# Side-chain preferences of a nanobody designed against Peptidase M4

The target is Peptidase M4 from Gammaproteobacteria, possibly a single domain of it: MAHESEKDLSSQVLDWVAQGRVLPLDSLLQRYQGRLDGRLLDLEVEQEGDRIIYELEILRQNGQVIEIKLDAATGEWLTDEGH

The starting binder is a 126-residue nanobody (VHH): QVQLVESGGGLVQAGGSLRLSCAASGRTFFILRMGWFRQAQGKEREFVATITLYSGDTYYTNSVKGRFTISRDDATNTVYLQMNSLKPEDTAIYYCAASTSLYNPYNKDPDDYAYWGQGTQVTVSS

Backbone model:
Amino acid sequence: MAHESEKDLSSQVLDWVAQGRVLPLDSLLQRYQGRLDGRLLDLEVEQEGDRIIYELEILRQNGQVIEIKLDAATGEWLTDEGH
Amino acid sequence: QVQLVESGGGLVQAGGSLRLSCAASGRTFFILRMGWFRQAQGKEREFVATITLYSGDTYYTNSVKGRFTISRDDATNTVYLQMNSLKPEDTAIYYCAASTSLYNPYNKDPDDYAYWGQGTQVTVSS
């Protein structure tokens, strides 16, 4: 179940890209190339109502592990520290 | 962990075709691109082609443009290299590689790729 969910996640994201519901993850990461570095350690997709969110775990070049959220439809970088 | 397994190598005459496959297994959903490198005897490993997994963008080294095509199977974690009009100079061990790097998707540097297969031999006879 869990491994099939991970496999289903990639297929689900590709289906959503084909339907125009989300932007391709790698295209969004290219947008932030000057401000975001390192390697992707994990990807999760959250649905909050009609909103789809990419949640990323990233190992920065300085060795820190951070988590970021991107609105999957717009590419907007979402911050936890404020509205 | 991610494991990559290549297949499809073999012996073919010049002008012929081969299709290489690379099956990825394990925790594959954080891989951002996959590509092919090759290493001829006595030479350093060189970049051949890459594909970004979600957007599907491709990039090729100049010597294979128009002859090789990289593609992916959306239903499985498999990437292919279709090799047409093969030349003896294409003889090499072909390696599949995968990257989780957030950088330039067309980076030819092997150090940008965290996962590698064992390789599959392609031999093109004249």

Both chains are numbered sequentially, without an antibody numbering scheme. The site spans helices, loops and a strand of the target. The binder's CDR1 loop meets target Glu6, Asp42 and a group of leucines, CDR2 gathers around target Asp26, and CDR3 runs along target Gly38 to Leu40. All structures and binding effects are computed estimates that await experimental confirmation. Each design modifies the incumbent, the best binder up to that point.

## 1. N104Q

In comparison to the incumbent, the binder carrying N104Q shows a large loss of predicted affinity. Asn104, in CDR3, only grazes target Gln33, and the variant cannot be placed reliably on the target. So slight a contact does not explain the loss, though asparagine may help shape the loop.

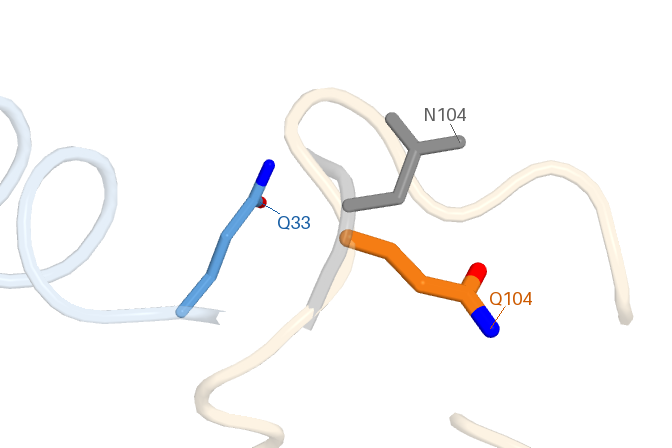
N104Q is shown beside target Gln33, with the old side chain gray, the new one orange and the target blue. Dashes in these pictures mark polar contacts in a single prediction; some don't hold up in repeat predictions, and the text doesn't count them.

## 2. S55Y/L102Y

Carrying S55Y/L102Y, the binder is predicted to be severely impaired relative to the incumbent. CDR2 Ser55 hydrogen-bonds to target Asp26, while CDR3 Leu102 nestles among target Leu29, Leu36 to Leu40, and Ile58. No dependable binding mode emerges with the tyrosines. Either ring could crowd its site, but their effects cannot be separated.

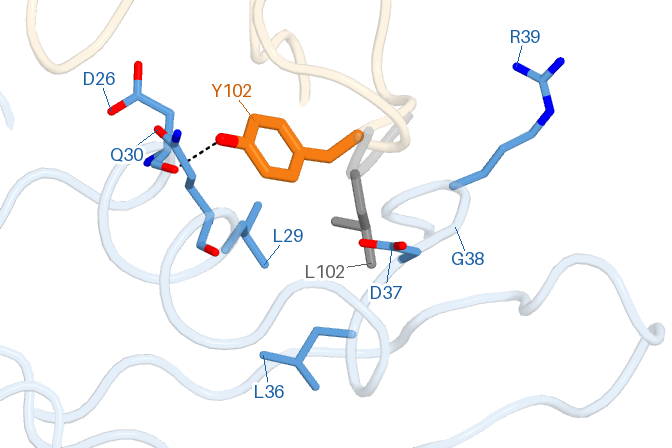
L102Y is shown with target Leu29, Gln30 and Leu36 to Arg39.

## 3. T100D/Y103F

The T100D/Y103F variant is modelled to bind about as tightly as the incumbent and is not retained. In CDR3, Asp100 keeps threonine's backbone hydrogen bond with target Leu40 and adds a salt bridge to target Arg39. Phe103, lacking the hydroxyl, loses the hydrogen bond and packing with target Gln61. Contacts with target Glu6 and Leu36 also disappear, so gains and losses may cancel.

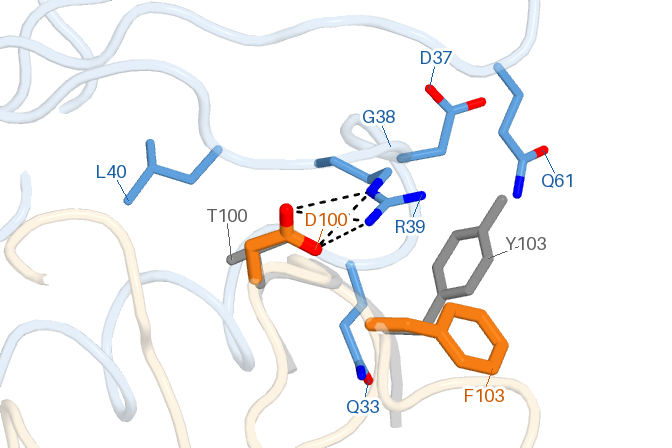
T100D/Y103F is shown with target Gly38, Arg39, Leu40 and Gln61.

## 4. S55Y/D112E/A114V

Compared with the incumbent, S55Y/D112E/A114V shows a steep drop in computed affinity. Beforehand, CDR3 Asp112 has no stable target contact and Ala114 just brushes target Arg39; afterward, the bound arrangement is uncertain. Replacing Ser55, which fits against target Pro24 and Asp26, is a plausible cause shared with design 2, though neither design isolates it.

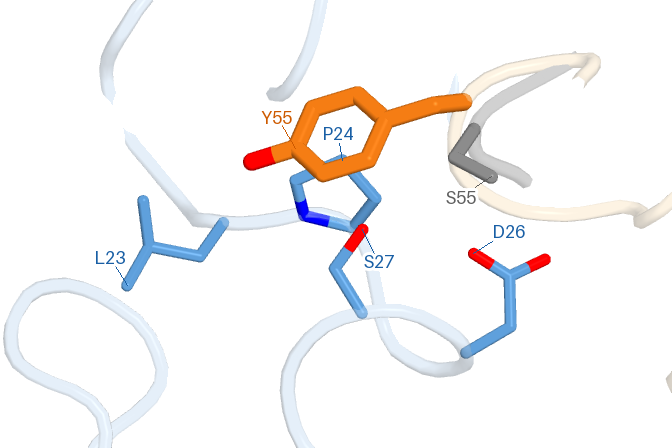
S55Y is overlaid on the earlier design's pose, near target Leu23, Pro24, Asp26 and Ser27.

## 5. S101R/L102V

With S101R/L102V, the binder is expected to bind far more weakly than the incumbent. CDR3 Ser101 lightly touches target Gly38 and Arg39, next to the extensively packed Leu102. The variant has no well-defined placement. Arginine might repel target Arg39, or the shorter valine might underfill the hydrophobic pocket.

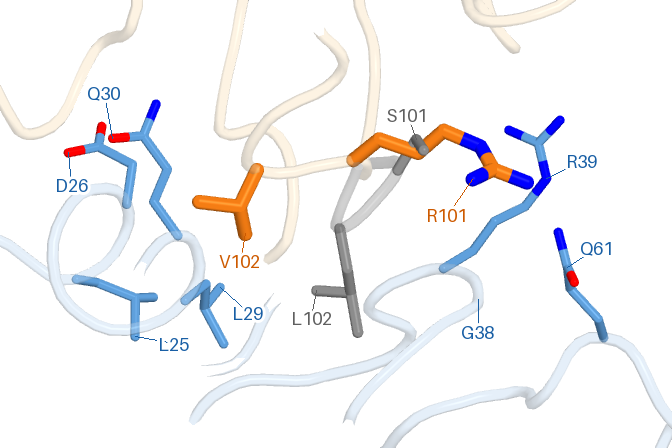
S101R/L102V is overlaid on the earlier design's pose, near target Leu29, Gly38, Arg39 and Gln61.

## 6. L32Y

The complex with the L32Y variant is predicted to be much weaker than the incumbent's. CDR1 Leu32 rests against target Leu25, Leu29 and Leu40, and tyrosine yields no trustworthy bound structure. This leucine cluster probably has little room for a larger ring with a polar tip.

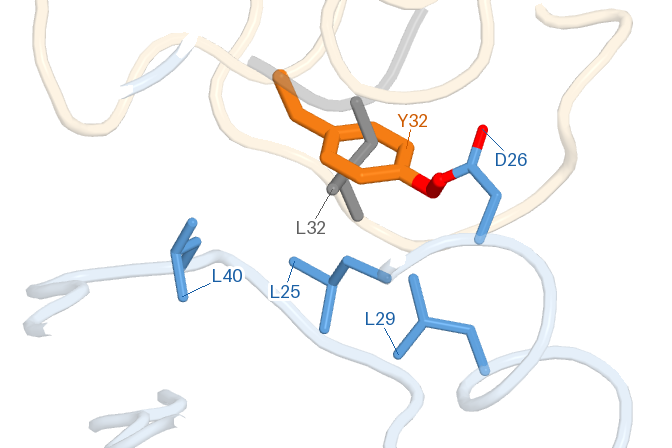
L32Y is shown with target Leu25, Asp26, Leu29 and Leu40.

## 7. D57N

In comparison to the incumbent, the binder carrying D57N gains predicted affinity and becomes the new incumbent. Neither side chain at this CDR2 position contacts the target steadily, and binder Phe29 loses its packing against target Glu6 and Asp42. The contacts therefore do not explain the gain, although removing a negative charge may ease repulsion from this acidic target.

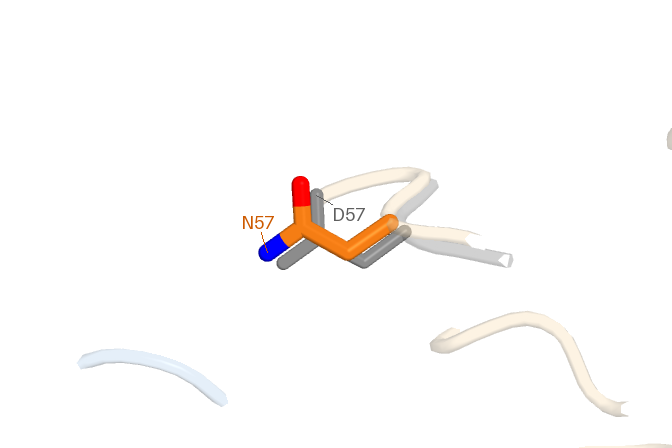
D57N is shown with no target residue close enough to draw.

## 8. F29Y/Y54N

Carrying F29Y/Y54N, the binder is greatly impaired in modelled binding. In the incumbent, CDR1 Phe29 lies against target Leu9 and Leu43, and CDR2 Tyr54 covers target Val13, Pro24 and Leu25. The variant cannot be positioned with confidence. Both substitutions bring more polarity to hydrophobic surfaces, so either may be responsible.

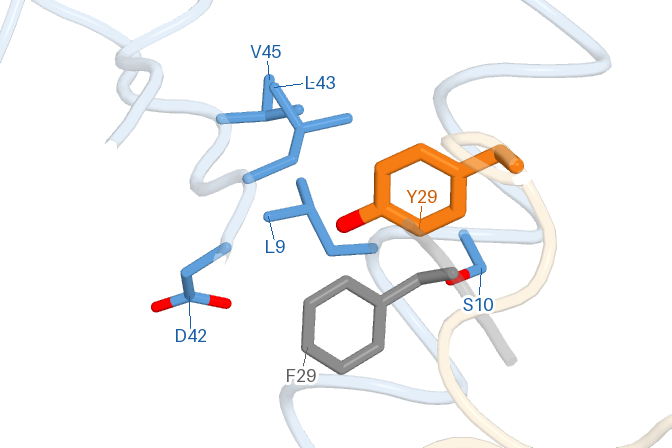
F29Y is shown with target Leu9, Ser10, Asp42, Leu43 and Val45.

## 9. F29L/L102I

The F29L/L102I variant is predicted to bind more tightly than the incumbent, and both substitutions are carried forward. Binder Leu29 retains target Leu9 and Leu43 as partners and adds Ser10. Ile102 keeps the backbone hydrogen bond with target Gly38 and most of the pocket, though here it loses packing against target Leu36 and Leu40. Binder Arg27 gains a hydrogen bond to the backbone of target Leu43. CDR1 may be better seated, but neither substitution can be credited alone.

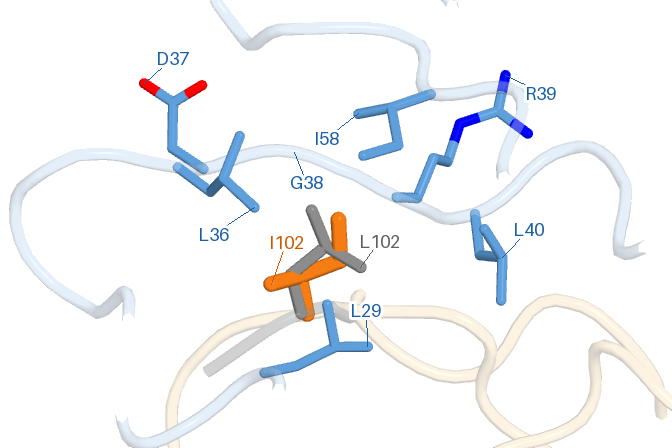
L102I is shown with target Leu29, Leu36 to Leu40, and Ile58.

## 10. R27S/P105L

Compared with the incumbent, R27S/P105L shows a loss of computed affinity. CDR1 Arg27 forms salt bridges with target Glu6 and Asp42, whereas serine scarcely reaches Glu6. In CDR3, Leu105 keeps proline's contact with target Gln30 and adds target Asp26. The lost charge pairing is a likely cause, though removing proline may also matter.

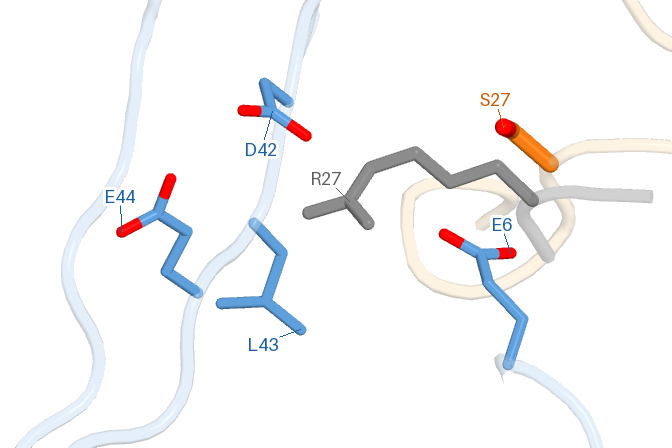
R27S is shown with target Glu6, Asp42, Leu43 and Glu44.

## 11. R27N

Carrying R27N alone, the binder is impaired in predicted binding relative to the incumbent. Asn27 hydrogen-bonds to target Asp42 but gives up arginine's salt bridges and its bond to the target Leu43 backbone. Binder Tyr54 also loses target Leu14. A short, neutral side chain appears to serve this acidic patch less well than a long, positive one.

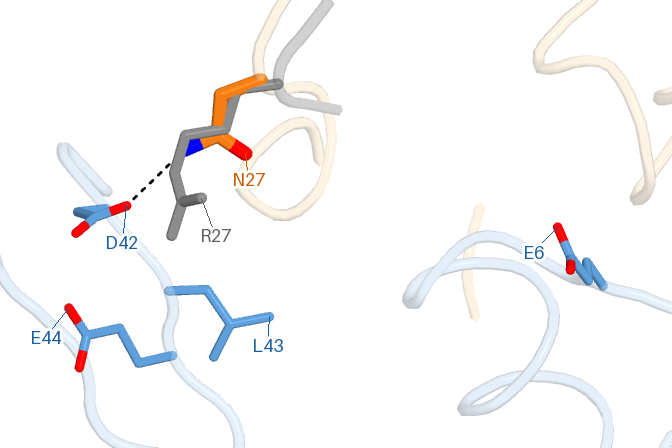
R27N is shown with target Glu6, Asp42, Leu43 and Glu44.

## 12. T28H/Y54I/T100D

The modelled complex with T28H/Y54I/T100D is far weaker than the incumbent's. CDR1 His28 loses threonine's faint contacts with target Glu6 and Ser10. Ile54 stays on target Pro24 and Leu25 but no longer reaches Val13 and Leu14. Asp100 again pairs with target Arg39, while binder Arg27 loses its salt bridges and hydrogen bond. The losses in CDR1 and CDR2 plausibly outweigh the new contacts.

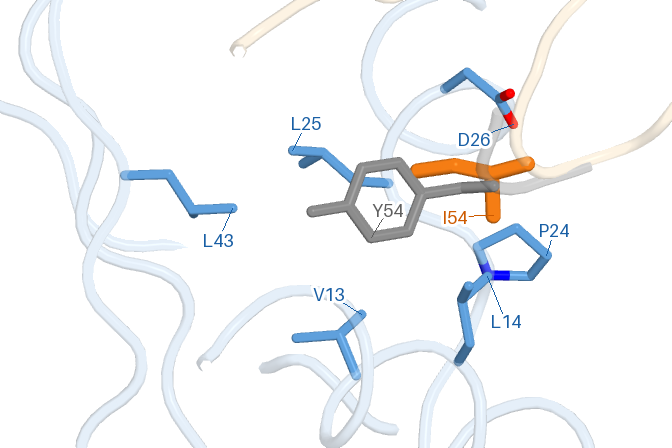
Y54I is shown with target Val13, Leu14, Pro24, Leu25 and Asp26.

## 13. R27K/F30W/T52H

Against the incumbent, R27K/F30W/T52H shows a large loss of predicted affinity. Lys27 preserves arginine's charge but none of its steady contacts. CDR1 Trp30 extends phenylalanine's packing along target Leu40 to Asp42 as far as Leu43, and CDR2 His52, like threonine, only skims target Asp26. Charge alone may be insufficient at position 27, or the bulkier residues may disturb the loops.

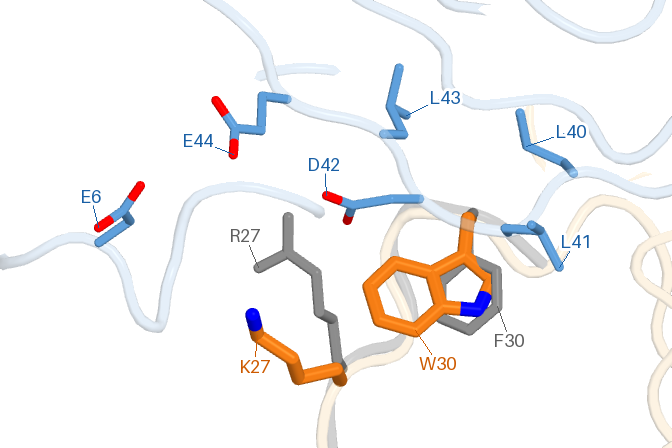
R27K/F30W is shown with target Glu6 and Leu40 to Glu44.

## 14. I31L/Y103G/A114D

Carrying I31L/Y103G/A114D, the binder is improved in predicted binding and replaces the incumbent. CDR1 position 31 has no persistent target contact before or after, and Gly103 gives up tyrosine's packing against target Gln33. Unlike alanine, CDR3 Asp114 lies against target Arg39 and forms a salt bridge with it. That pairing is the most visible explanation, but the other substitutions could contribute through loop shape.

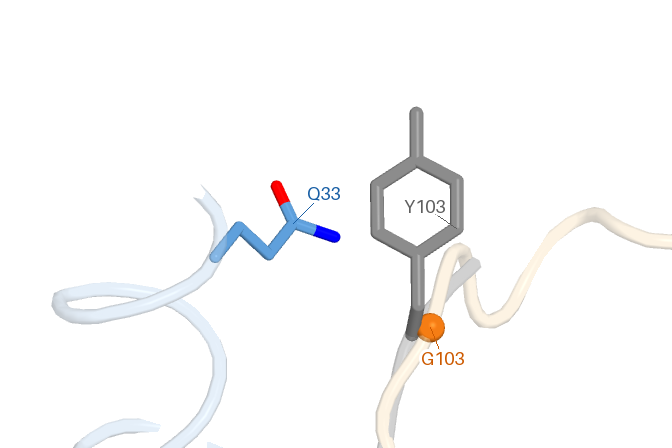
Y103G is shown beside target Gln33.

## 15. L32V/L53N/S101D

The L32V/L53N/S101D variant is expected to bind much less tightly than the incumbent. Val32 packs against target Leu29 but loses Leu25 and Leu40. In CDR2, both Asn53 and its neighbor Tyr54 lack the earlier backbone hydrogen bonds to target Asp26, although Thr52 gains a bond to it. Asp101 remains as peripheral as serine. Thinner packing and a rearranged CDR2 may both contribute.

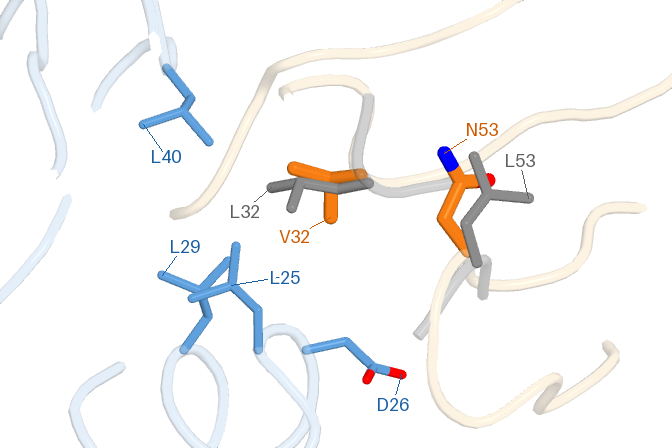
L32V/L53N is shown with target Leu25, Asp26, Leu29 and Leu40.

## 16. T100N/D111W/D114W

In comparison to the incumbent, T100N/D111W/D114W shows essentially no change in computed affinity and is not kept. The CDR3 tryptophans remove Asp111's backbone hydrogen bond and Asp114's salt bridge to target Arg39, though Trp114 still leans on it. Binder Asn100 and Tyr115 gain hydrogen bonds to that arginine, suggesting that it accepts alternative sets of partners.

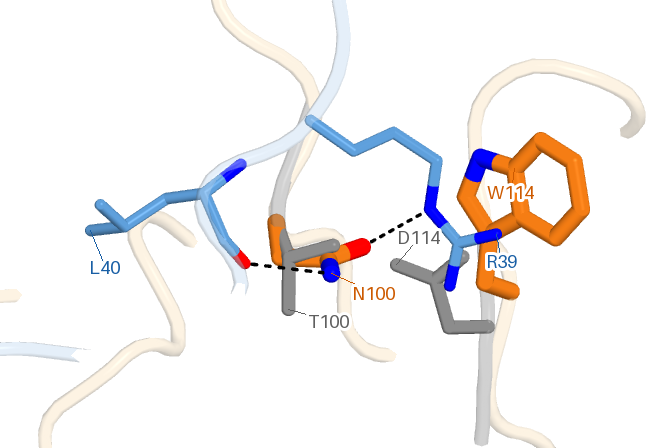
T100N/D114W is shown with target Arg39 and Leu40.

## 17. L32V

With L32V alone, the binder is impaired in modelled binding relative to the incumbent. Leucine's packing against target Leu25, Leu29 and Leu40 dwindles to glancing contact, presumably because valine is too short. The loss is smaller than in design 15, so L32V seems to explain only part of that result.

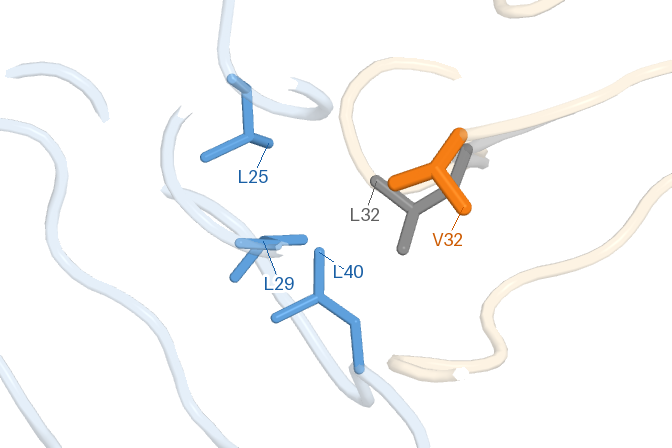
L32V is shown with target Leu25, Leu29 and Leu40.

## 18. S101D

The S101D variant is predicted to bind about as tightly as the incumbent, which stays in place. Aspartate, like serine, makes only marginal contact with target Gly38 and Arg39, and a new salt bridge from binder Arg27 to target Glu44 brings no evident benefit. By inference, the extra loss in design 15 comes from L53N or from the combination.

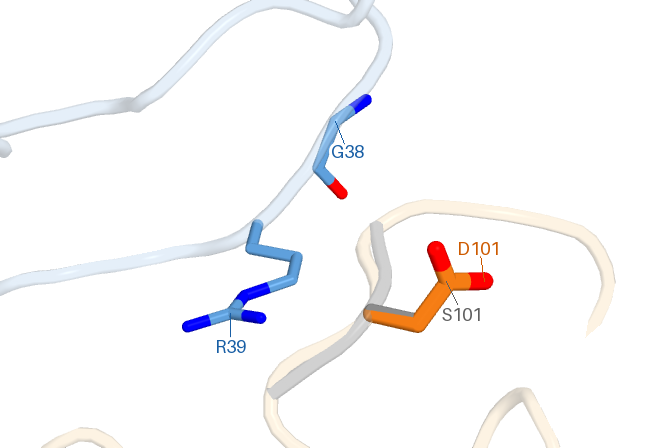
S101D is shown with target Gly38 and Arg39.

## The resulting binder

Design 14 is the best overall, with far better predicted binding than the start. It carries F29L/I31L/D57N/L102I/Y103G/A114D: QVQLVESGGGLVQAGGSLRLSCAASGRTLFLLRMGWFRQAQGKEREFVATITLYSGNTYYTNSVKGRFTISRDDATNTVYLQMNSLKPEDTAIYYCAASTSIGNPYNKDPDDYDYWGQGTQVTVSS

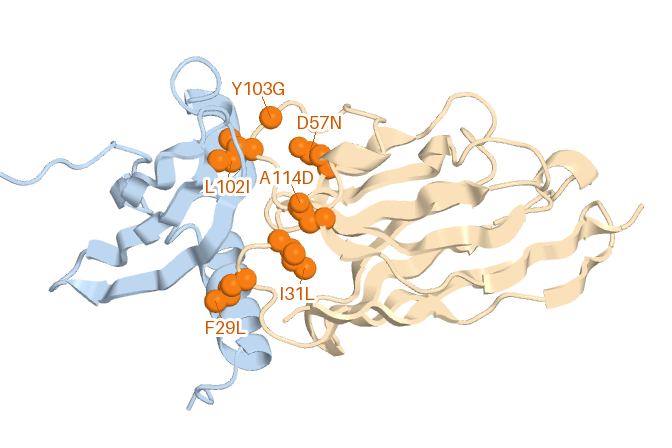
The whole final complex is shown with the target pale blue, the binder pale orange and the side chains that differ from the start as orange spheres.

## What the target wants from a binder

In CDR1, the predictions favor arginine at position 27, facing target Glu6 and Asp42, and hydrophobic side chains at 29, 30 and 32 against the target's leucines. Size appears to matter at 32, where leucine outperforms both valine and tyrosine.

In CDR2, they favor keeping Leu53, Tyr54 and Ser55, whose backbones hydrogen-bond to target Asp26 while the tyrosine covers the adjoining hydrophobic surface. Neutral asparagine is preferred to aspartate at 57.

In CDR3, they favor backbone pairing from positions 100 and 102 to target Leu40 and Gly38, with isoleucine or leucine at 102 filling the pocket. Target Arg39 is well served by binder Asp114, although hydrogen-bonding partners appear able to stand in.

The predictions most directly disfavor R27N, resizing Leu32 and lengthening Asn104 to glutamine. With less certainty, because these changes occur only in combinations, they also argue against serine or lysine at 27, asparagine at 53, smaller residues at 54, tyrosine at 55, and tyrosine or valine at 102.